# Tuning a minibinder against a Bogoriellaceae phosphohistidine phosphatase

The surface covered by this 72-residue minibinder was an arginine-rich stretch of loops and short helices on a phosphohistidine phosphatase from Bogoriellaceae, with exposed prolines and acidic side chains mixed in. All the structures and binding outcomes here were computed, and none was measured.

Target: MTPRTLVLLRHAQAEPENGLGDAQRPLSGHGRRQAAALGPVLAAEVGHLDATLVSSALRTTETYKLVASGWDGAPEADVRDELYEAGPRDVLAVLAELPDDVRRVLVVGHEPTTSALAHLLDGERSTLAEMVSLGMSTANAAVLEVPVPWAELGRSTARLVTVLRPEL

Starting binder: LRVRVRVRGEELEADLDPASGAPVRLRLRSGTRVDITLMPDDDDADGRPTYHVVAKFDDDPDDIRPVKRVRA

The two are predicted to dock like this:
Amino acid sequence: MTPRTLVLLRHAQAEPENGLGDAQRPLSGHGRRQAAALGPVLAAEVGHLDATLVSSALRTTETYKLVASGWDGAPEADVRDELYEAGPRDVLAVLAELPDDVRRVLVVGHEPTTSALAHLLDGERSTLAEMVSLGMSTANAAVLEVPVPWAELGRSTARLVTVLRPEL
Amino acid sequence: LRVRVRVRGEELEADLDPASGAPVRLRLRSGTRVDITLMPDDDDADGRPTYHVVAKFDDDPDDIRPVKRVRA
Repeated sequence: MTPRTLVLLRHAQAEPENGLGDAQRPLSGHGRRQAAALGPVLAAEVGHLDATLVSSALRTTETYKLVASGWDGAPEADVRDELYEAGPRDVLAVLAELPDDVRRVLVVGHEPTTSALAHLLDGERSTLAEMVSLGMSTANAAVLEVPVPWAELGRSTARLVTVLRPEL
Repeated sequence: LRVRVRVRGEELEADLDPASGAPVRLRLRSGTRVDITLMPDDDDADGRPTYHVVAKFDDDPDDIRPVKRVRA
């Protein structure tokens, strides 16, 4: 049985609000380079994804578009409004909807929820999880092994394996 | 920074100090304590200090609410 994998990605660096609302802030030039550089790193770590859940903000959808560029294993984004201003429980609720045969999942979201969720899920009380609790940088991805069904995912039920960074 | 936020259906006000990072402890009508804090944010390309306003509840450590973004 292949264990489930959850990847929690914080969107890349964004431009400040430009009068069109927070949800419409685009990636900066640096943010676009971050996202493009993360793609190969993430592809090497996970190979393929069965599903990708993306917050409806422009910065999260642009991040995934660039991460997925050139990556055959990257599915189309499942864009969800409920991930935009989500806390950890909201993200878990969306994950709980996934079919049991979906094994490798990416969530593209926002701070502070991305780092808080990665820390909350880790059952090993690892030094890595404690470092993550201080926050994750833009375009960083926490990789977790999930030995339970998605509906049972919660506090201390997973294992934080690594945090991936763009190589710039 | 004075912030006005809506948390579990209630409006709260807190004066938050980015320099200290100290939480402002408030109480909901239910009696639950709520810690309102700033968490630094490096989202923005222009380098202007920006923060997430985050609510945490003493009755549920898994209920963490990002309620607003503020710029200094």

The binder's acidic loop at positions 41–46 lay against the target's Arg10 and Arg25, while its Asp60 and Asp62 faced the target's Arg89. Strands of the binder covered the target's Pro112. Each mutant was made from the running best and compared with it, and every changed residue belonged to the binder.

## Mutant 1

The changes were Asp43Glu, Asp60Lys, Asp63Pro and Pro66Phe. Asp43 had formed salt bridges with the target's Arg10 and Arg25, and Asp60 with Arg89. Asp63 had grazed Arg89, and Pro66 had rested on the target's Ala86 and Pro112.

The mutant came out far behind in the prediction, with no reliable placement on the target. A lysine facing an arginine may have been repulsive, but any of the changes could have contributed.

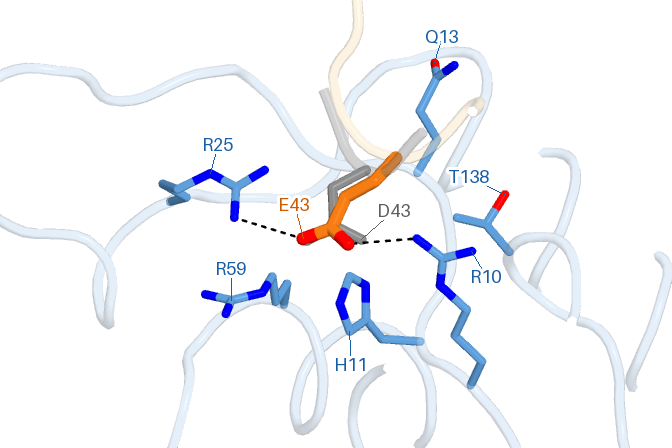
Asp43Glu near target Arg10, His11, Arg25 and Arg59, with the old side chain gray, the new one orange and target residues blue. Dashes in these pictures mark polar contacts in a single prediction; the discussion ignores those that don't recur across predictions.

## Mutant 2

Asp44Leu and Ala45Leu altered loop residues that had touched the target's Pro16 and Gln13, respectively; Asp44 had also paired with Arg25. Arg65Gln and Arg69Ala replaced strand partners of the target's Asp90 and Asp22.

The prediction put this one behind. The leucines found packing, but the salt bridges from positions 44, 65 and 69 vanished, probably costing more than the packing returned.

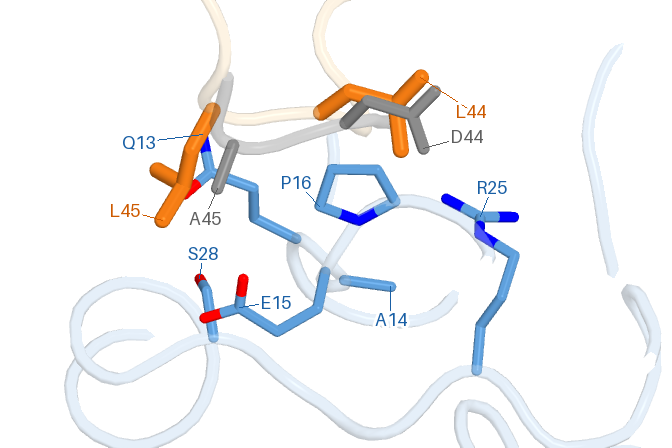
Asp44Leu and Ala45Leu beside target Gln13, Pro16, Arg25 and Ser28.

## Mutant 3

Next came Leu26Phe, Met39Ile, Ala45Ile and Arg65Lys. Leu26 had made no lasting contact, while Met39 had covered the target's Pro112, Ala45 had met Gln13 and the Ala14 backbone, and Arg65 had paired with Asp90.

This combination came out ahead in the prediction, and all four changes were carried forward. Ile39 stayed on Pro112, Ile45 packed against Gln13 and Pro16, and Lys65 kept Asp90 while hydrogen-bonding to the target's Glu85 backbone. The binder's Asp43 also reached the target's Arg59. These additions plausibly helped, though no single change could be credited.

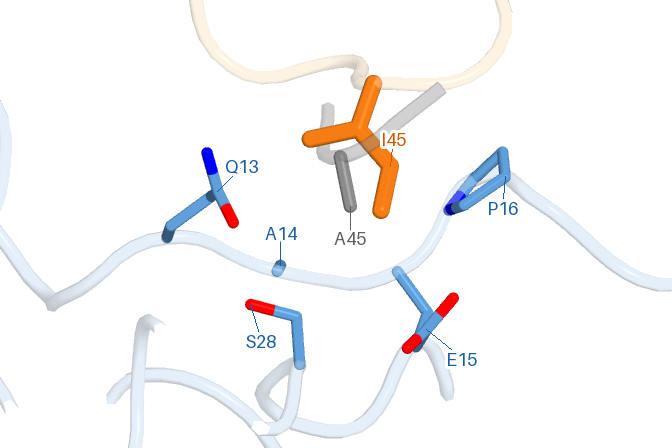
Ala45Ile beside target Gln13, Ala14 and Pro16.

## Mutant 4

Ile39Phe and His52Phe altered strand residues over the target's Pro112. With them came Ile45Ala and Lys65Arg, at the contacts with the target's Gln13 and Pro16 and with its Glu85 and Asp90.

In the prediction, the result fell far behind. Phe39 spread onto the target's Leu134 and Gly135, but the packing at position 45 and the bond to Glu85 went, as did the binder's salt bridges to Arg59 and Asp22. Added aromatic contact apparently could not compensate.

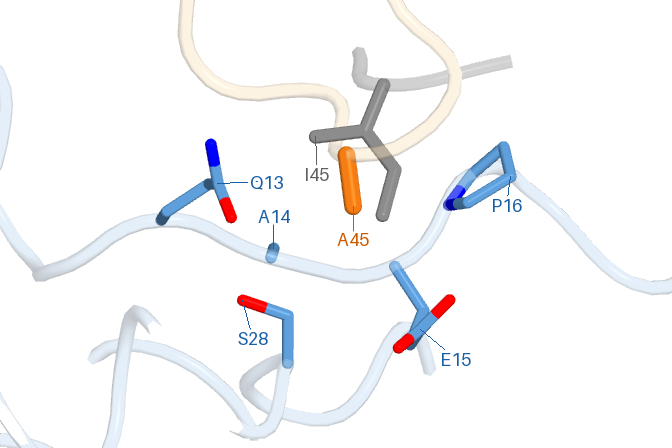
Ile45Ala beside target Gln13, Ala14 and Pro16.

## Mutant 5

Asp63Glu lengthened a loop side chain that had only brushed the target's Arg89.

It came out ahead in the prediction and joined the running best. Glu63 packed against the target's Gly87 and Arg89 and hydrogen-bonded to the Arg89 backbone. The extra methylene probably supplied the reach, outweighing the like charge of the target's nearby Asp90.

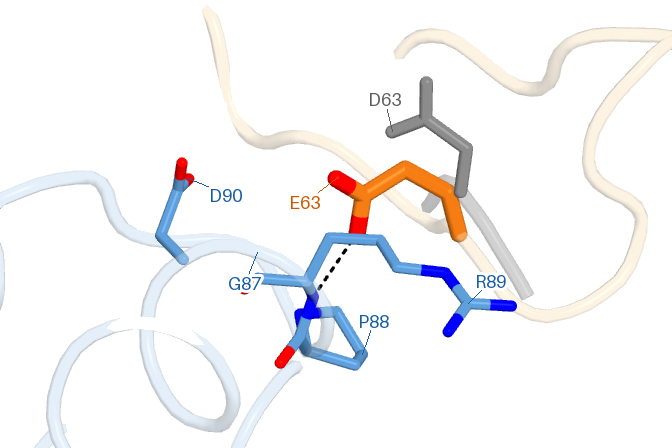
Asp63Glu against target Gly87, Pro88, Arg89 and Asp90.

## Mutant 6

This mutant combined Ile39Phe, Asp43Asn, Ile45Val and Arg71Lys. The old residues had, in order, covered the target's Pro112, bridged Arg25 and Arg59, packed against Gln13 and grazed Glu17.

It landed far behind in the prediction. Phe39 stayed on Pro112 and Val45 moved to Pro16, but Asn43 merely skimmed Gln13. Asparagine has aspartate's shape without its charge, so the missing salt bridges were a likely cause.

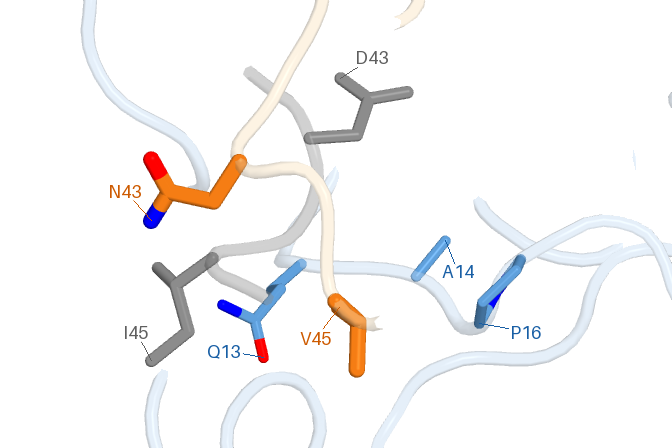
Asp43Asn and Ile45Val near target Gln13, Ala14 and Pro16, with the old binder overlaid on the new pose.

## Mutant 7

Asp43His was tested alone, replacing the partner of the target's Arg25 and Arg59.

The prediction placed it far behind. His43 held no stable contact, and the binder's Asp42 and Ile45 lost the target's Arg10 and Gln13. This suggested that Asp43 anchored the surrounding loop, something a bulkier, mostly neutral ring could not do.

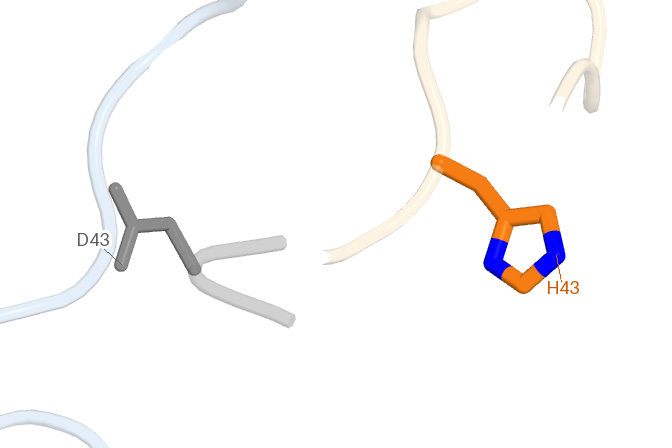
Asp43His, with the old binder overlaid on the new pose and no target residue near enough to draw.

## Mutant 8

The changes were Asp44Asn, Asp62Tyr, Glu63Asp and Arg71Phe. Asp62 had paired with the target's Arg89 and Arg155, and Glu63 had lain along Gly87 and Arg89. Asp44 and Arg71 had only grazed the target's Pro16 and Glu17.

This set came out far behind in the prediction. Tyr62 packed broadly, including on the target's Leu92 and Leu120, but gave up the salt bridges, and Asp63 lost contact. The larger nonpolar footprint seemingly did not replace what the acids had provided.

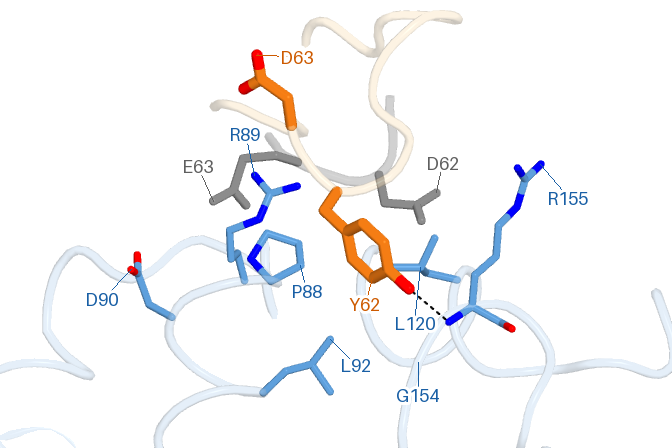
Asp62Tyr and Glu63Asp near target Arg89, Leu92, Leu120 and Arg155.

## Mutant 9

Asp60Thr replaced a loop residue that had packed against the target's Arg89 and formed a salt bridge with it.

That change left the design far behind in the prediction. Thr60 hardly reached Arg89, and the binder's Asp62 lost its bridge to that arginine too. Asp60 may have held Arg89 in position for its neighbour.

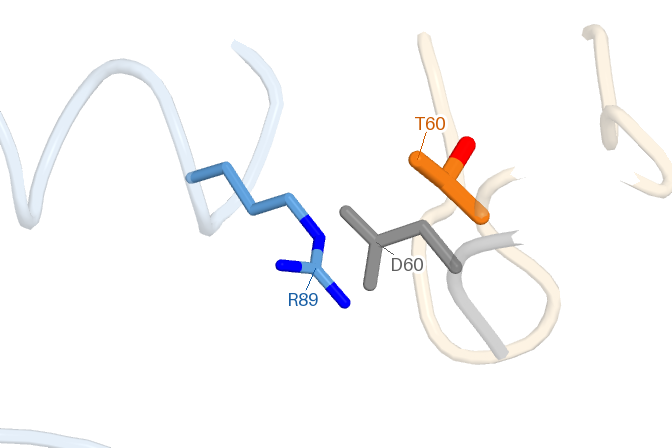
Asp60Thr beside target Arg89.

## Mutant 10

His52Phe, Glu63Asp, Ile64Leu and Lys65Arg came together. His52, Glu63 and Lys65 had hydrogen-bonded to the target's backbone at Glu111, Arg89 and Glu85, respectively, and Ile64 had rested on Pro88.

The mutant trailed in the prediction. Leu64 kept Pro88 and Arg65 kept the salt bridge to the target's Asp90, but those backbone bonds disappeared. Shortening Glu63, the reverse of mutant 5, probably explained at least part of the drop.

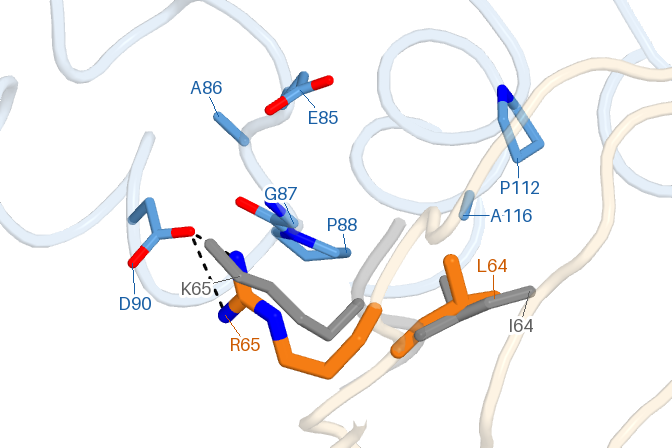
Ile64Leu and Lys65Arg near target Glu85, Pro88 and Asp90.

## Mutant 11

Pro66Arg changed a strand residue that had sat on the target's Ala86.

The outcome was far behind in the prediction. Arg66 reached the target's Pro112 and Tyr84 backbone but also came close to its Arg59, while the binder's His52 and Glu63 lost their backbone bonds. Charge repulsion, added bulk and the loss of proline's rigidity could each have contributed.

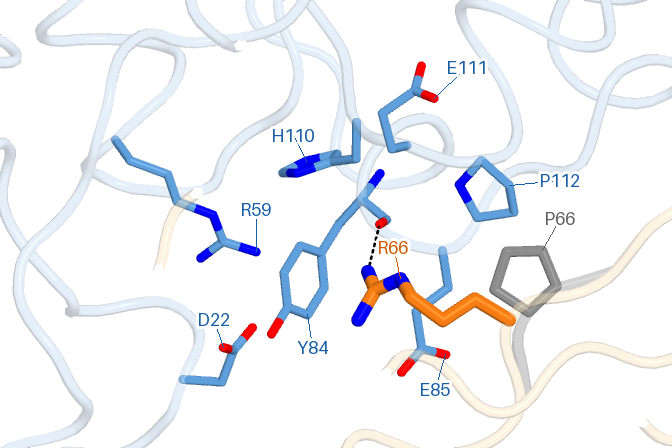
Pro66Arg among target Arg59, Tyr84 and Pro112.

## Mutant 12

His52Phe was tried by itself. The histidine had packed against the target's Glu111 and Pro112 and hydrogen-bonded to the Glu111 backbone.

The two designs came out about level in the prediction, so His52 stayed. Phe52 kept the packing without the hydrogen bond, suggesting that a ring was enough here and that this change alone had not sunk mutants 4 and 10.

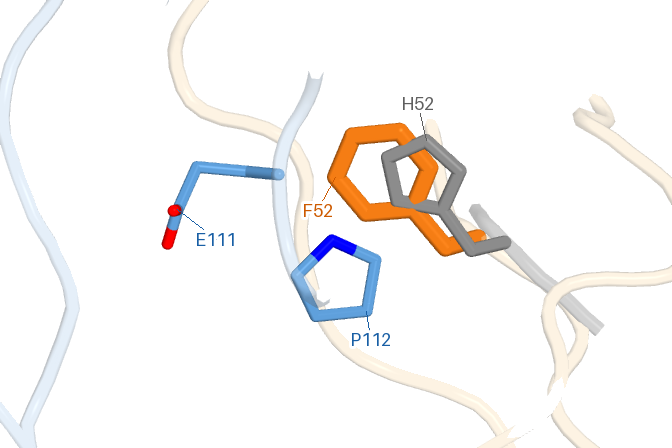
His52Phe against target Glu111 and Pro112.

## Mutant 13

Ile45Ser, His52Ala, Asp60Glu and Ile64Val altered residues that had touched the target's Gln13, Pro112, Arg89 and Pro88, respectively.

Together they came out far behind in the prediction. Ser45 and Ala52 made only glancing contact, and Val64 shifted to Pro112. Glu60 kept its salt bridge, but the binder's Asp42 and Asp62 lost theirs to the target's Arg10 and Arg89. The smaller side chains probably left the interface underpacked.

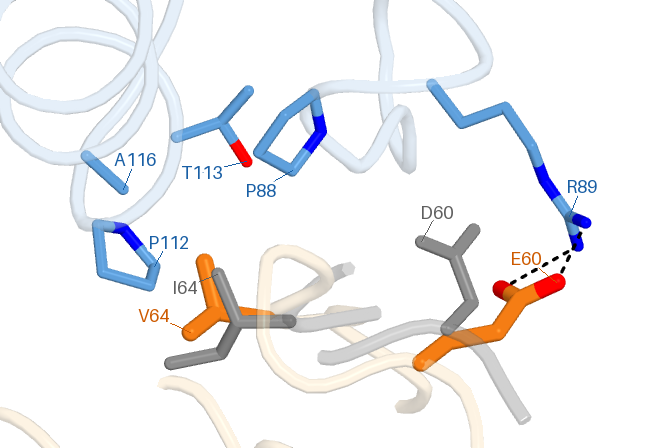
Ile64Val and Asp60Glu near target Pro88, Arg89 and Pro112.

## Mutant 14

Here the changes were Ile39Met, Asp44Ser, Pro66Gly and Arg71His. Ile39 and Pro66 had packed on the target's Pro112 and Ala86, while Asp44 and Arg71 had brushed its Pro16 and Glu17.

The prediction had this mutant far behind. Met39 still covered Pro112, but Gly66 scarcely touched the target, and the binder's His52 and Glu63 again lost their backbone bonds. Glycine's flexibility may have loosened the strand, though that change was not isolated.

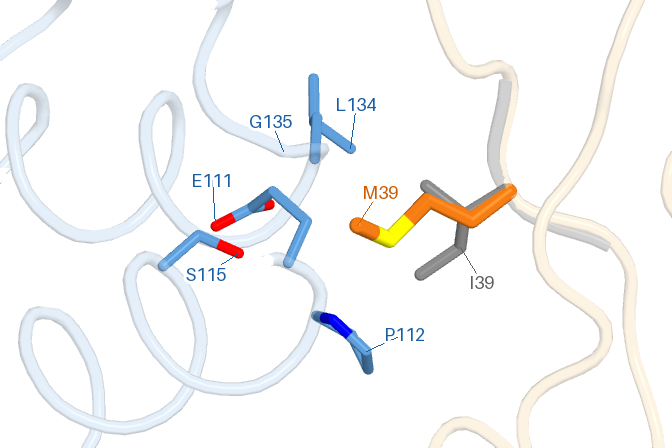
Ile39Met near target Glu111 and Pro112, with the old binder overlaid on the new pose.

## Mutant 15

Thr37Ser trimmed a strand residue with no lasting target contact.

It finished roughly even in the prediction and was not kept. Ser37 also stayed clear of the target, consistent with a position outside the interface.

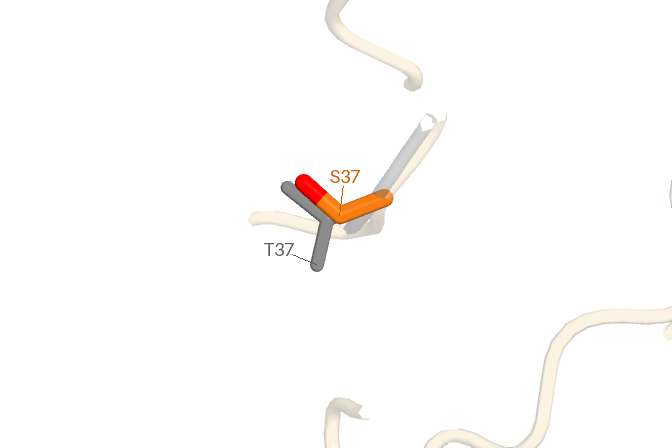
Thr37Ser, with no target residue near enough to draw.

## Mutant 16

Pro49Arg, at a loop position without stable contact, was combined with His52Phe, Glu63Asp and Lys65Arg, which replaced the partners of the target's Glu111, Arg89 and Glu85 backbone.

This one came out behind in the prediction. Arg49 found no partner, the backbone bonds went as in mutant 10, and the binder's salt bridges to the target's Arg25 and Asp22 broke. The shorter Asp63 was again a likely contributor.

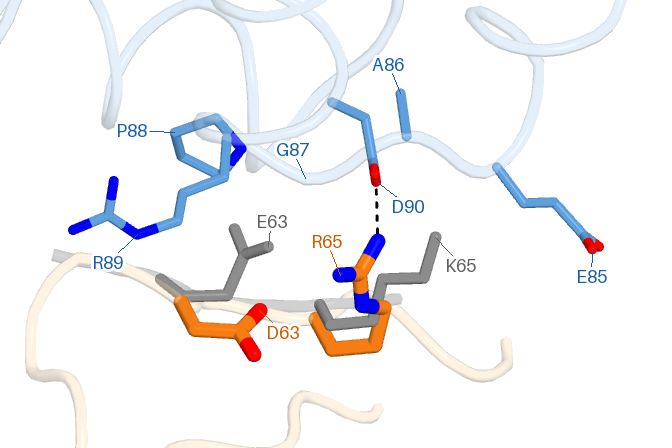
Lys65Arg and Glu63Asp near target Glu85, Arg89 and Asp90.

## What the target wants from a binder

The overall best was mutant 5, carrying Leu26Phe, Met39Ile, Ala45Ile, Asp63Glu and Arg65Lys. It came out far ahead of the start in the prediction, with a confidently modelled interface.

Final binder: LRVRVRVRGEELEADLDPASGAPVRFRLRSGTRVDITLIPDDDDIDGRPTYHVVAKFDDDPDEIKPVKRVRA

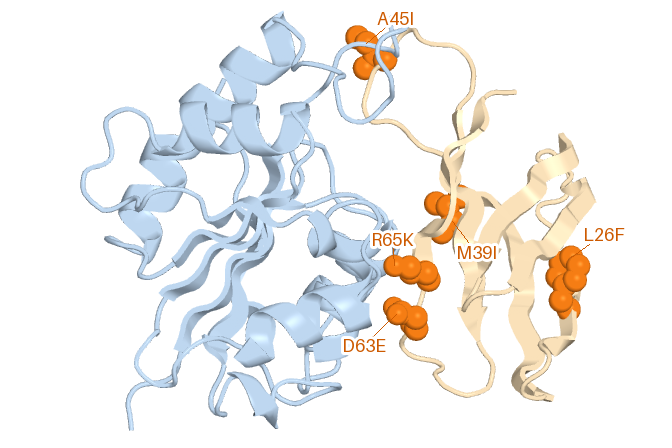
The final complex, with the target pale blue, the binder pale orange and side chains that differ from the start as orange spheres.

The predictions favored acids facing the target's arginines. Single changes made the clearest case for the binder's Asp43, against Arg25 and Arg59, and its Asp60, against Arg89. The binder's Asp42 and Asp62 added salt bridges to Arg10 and to Arg89 and Arg155. Position 63 did better with glutamate, long enough to reach the Arg89 backbone.

Around these charges, the favored design placed Ile39 and a ring at position 52 on the target's Pro112, Ile45 on Gln13, Ile64 on Pro88 and Pro66 on Ala86. Its Lys65 and Arg69 met the target's Asp90 and Asp22. Apart from positions 52 and 66, these preferences rested on grouped changes and were less certain.

The predictions argued against removing the charge at binder positions 43 or 60 and against arginine at 66. More tentatively, they disfavored shrinking the packing residues or trading salt bridges for nonpolar bulk.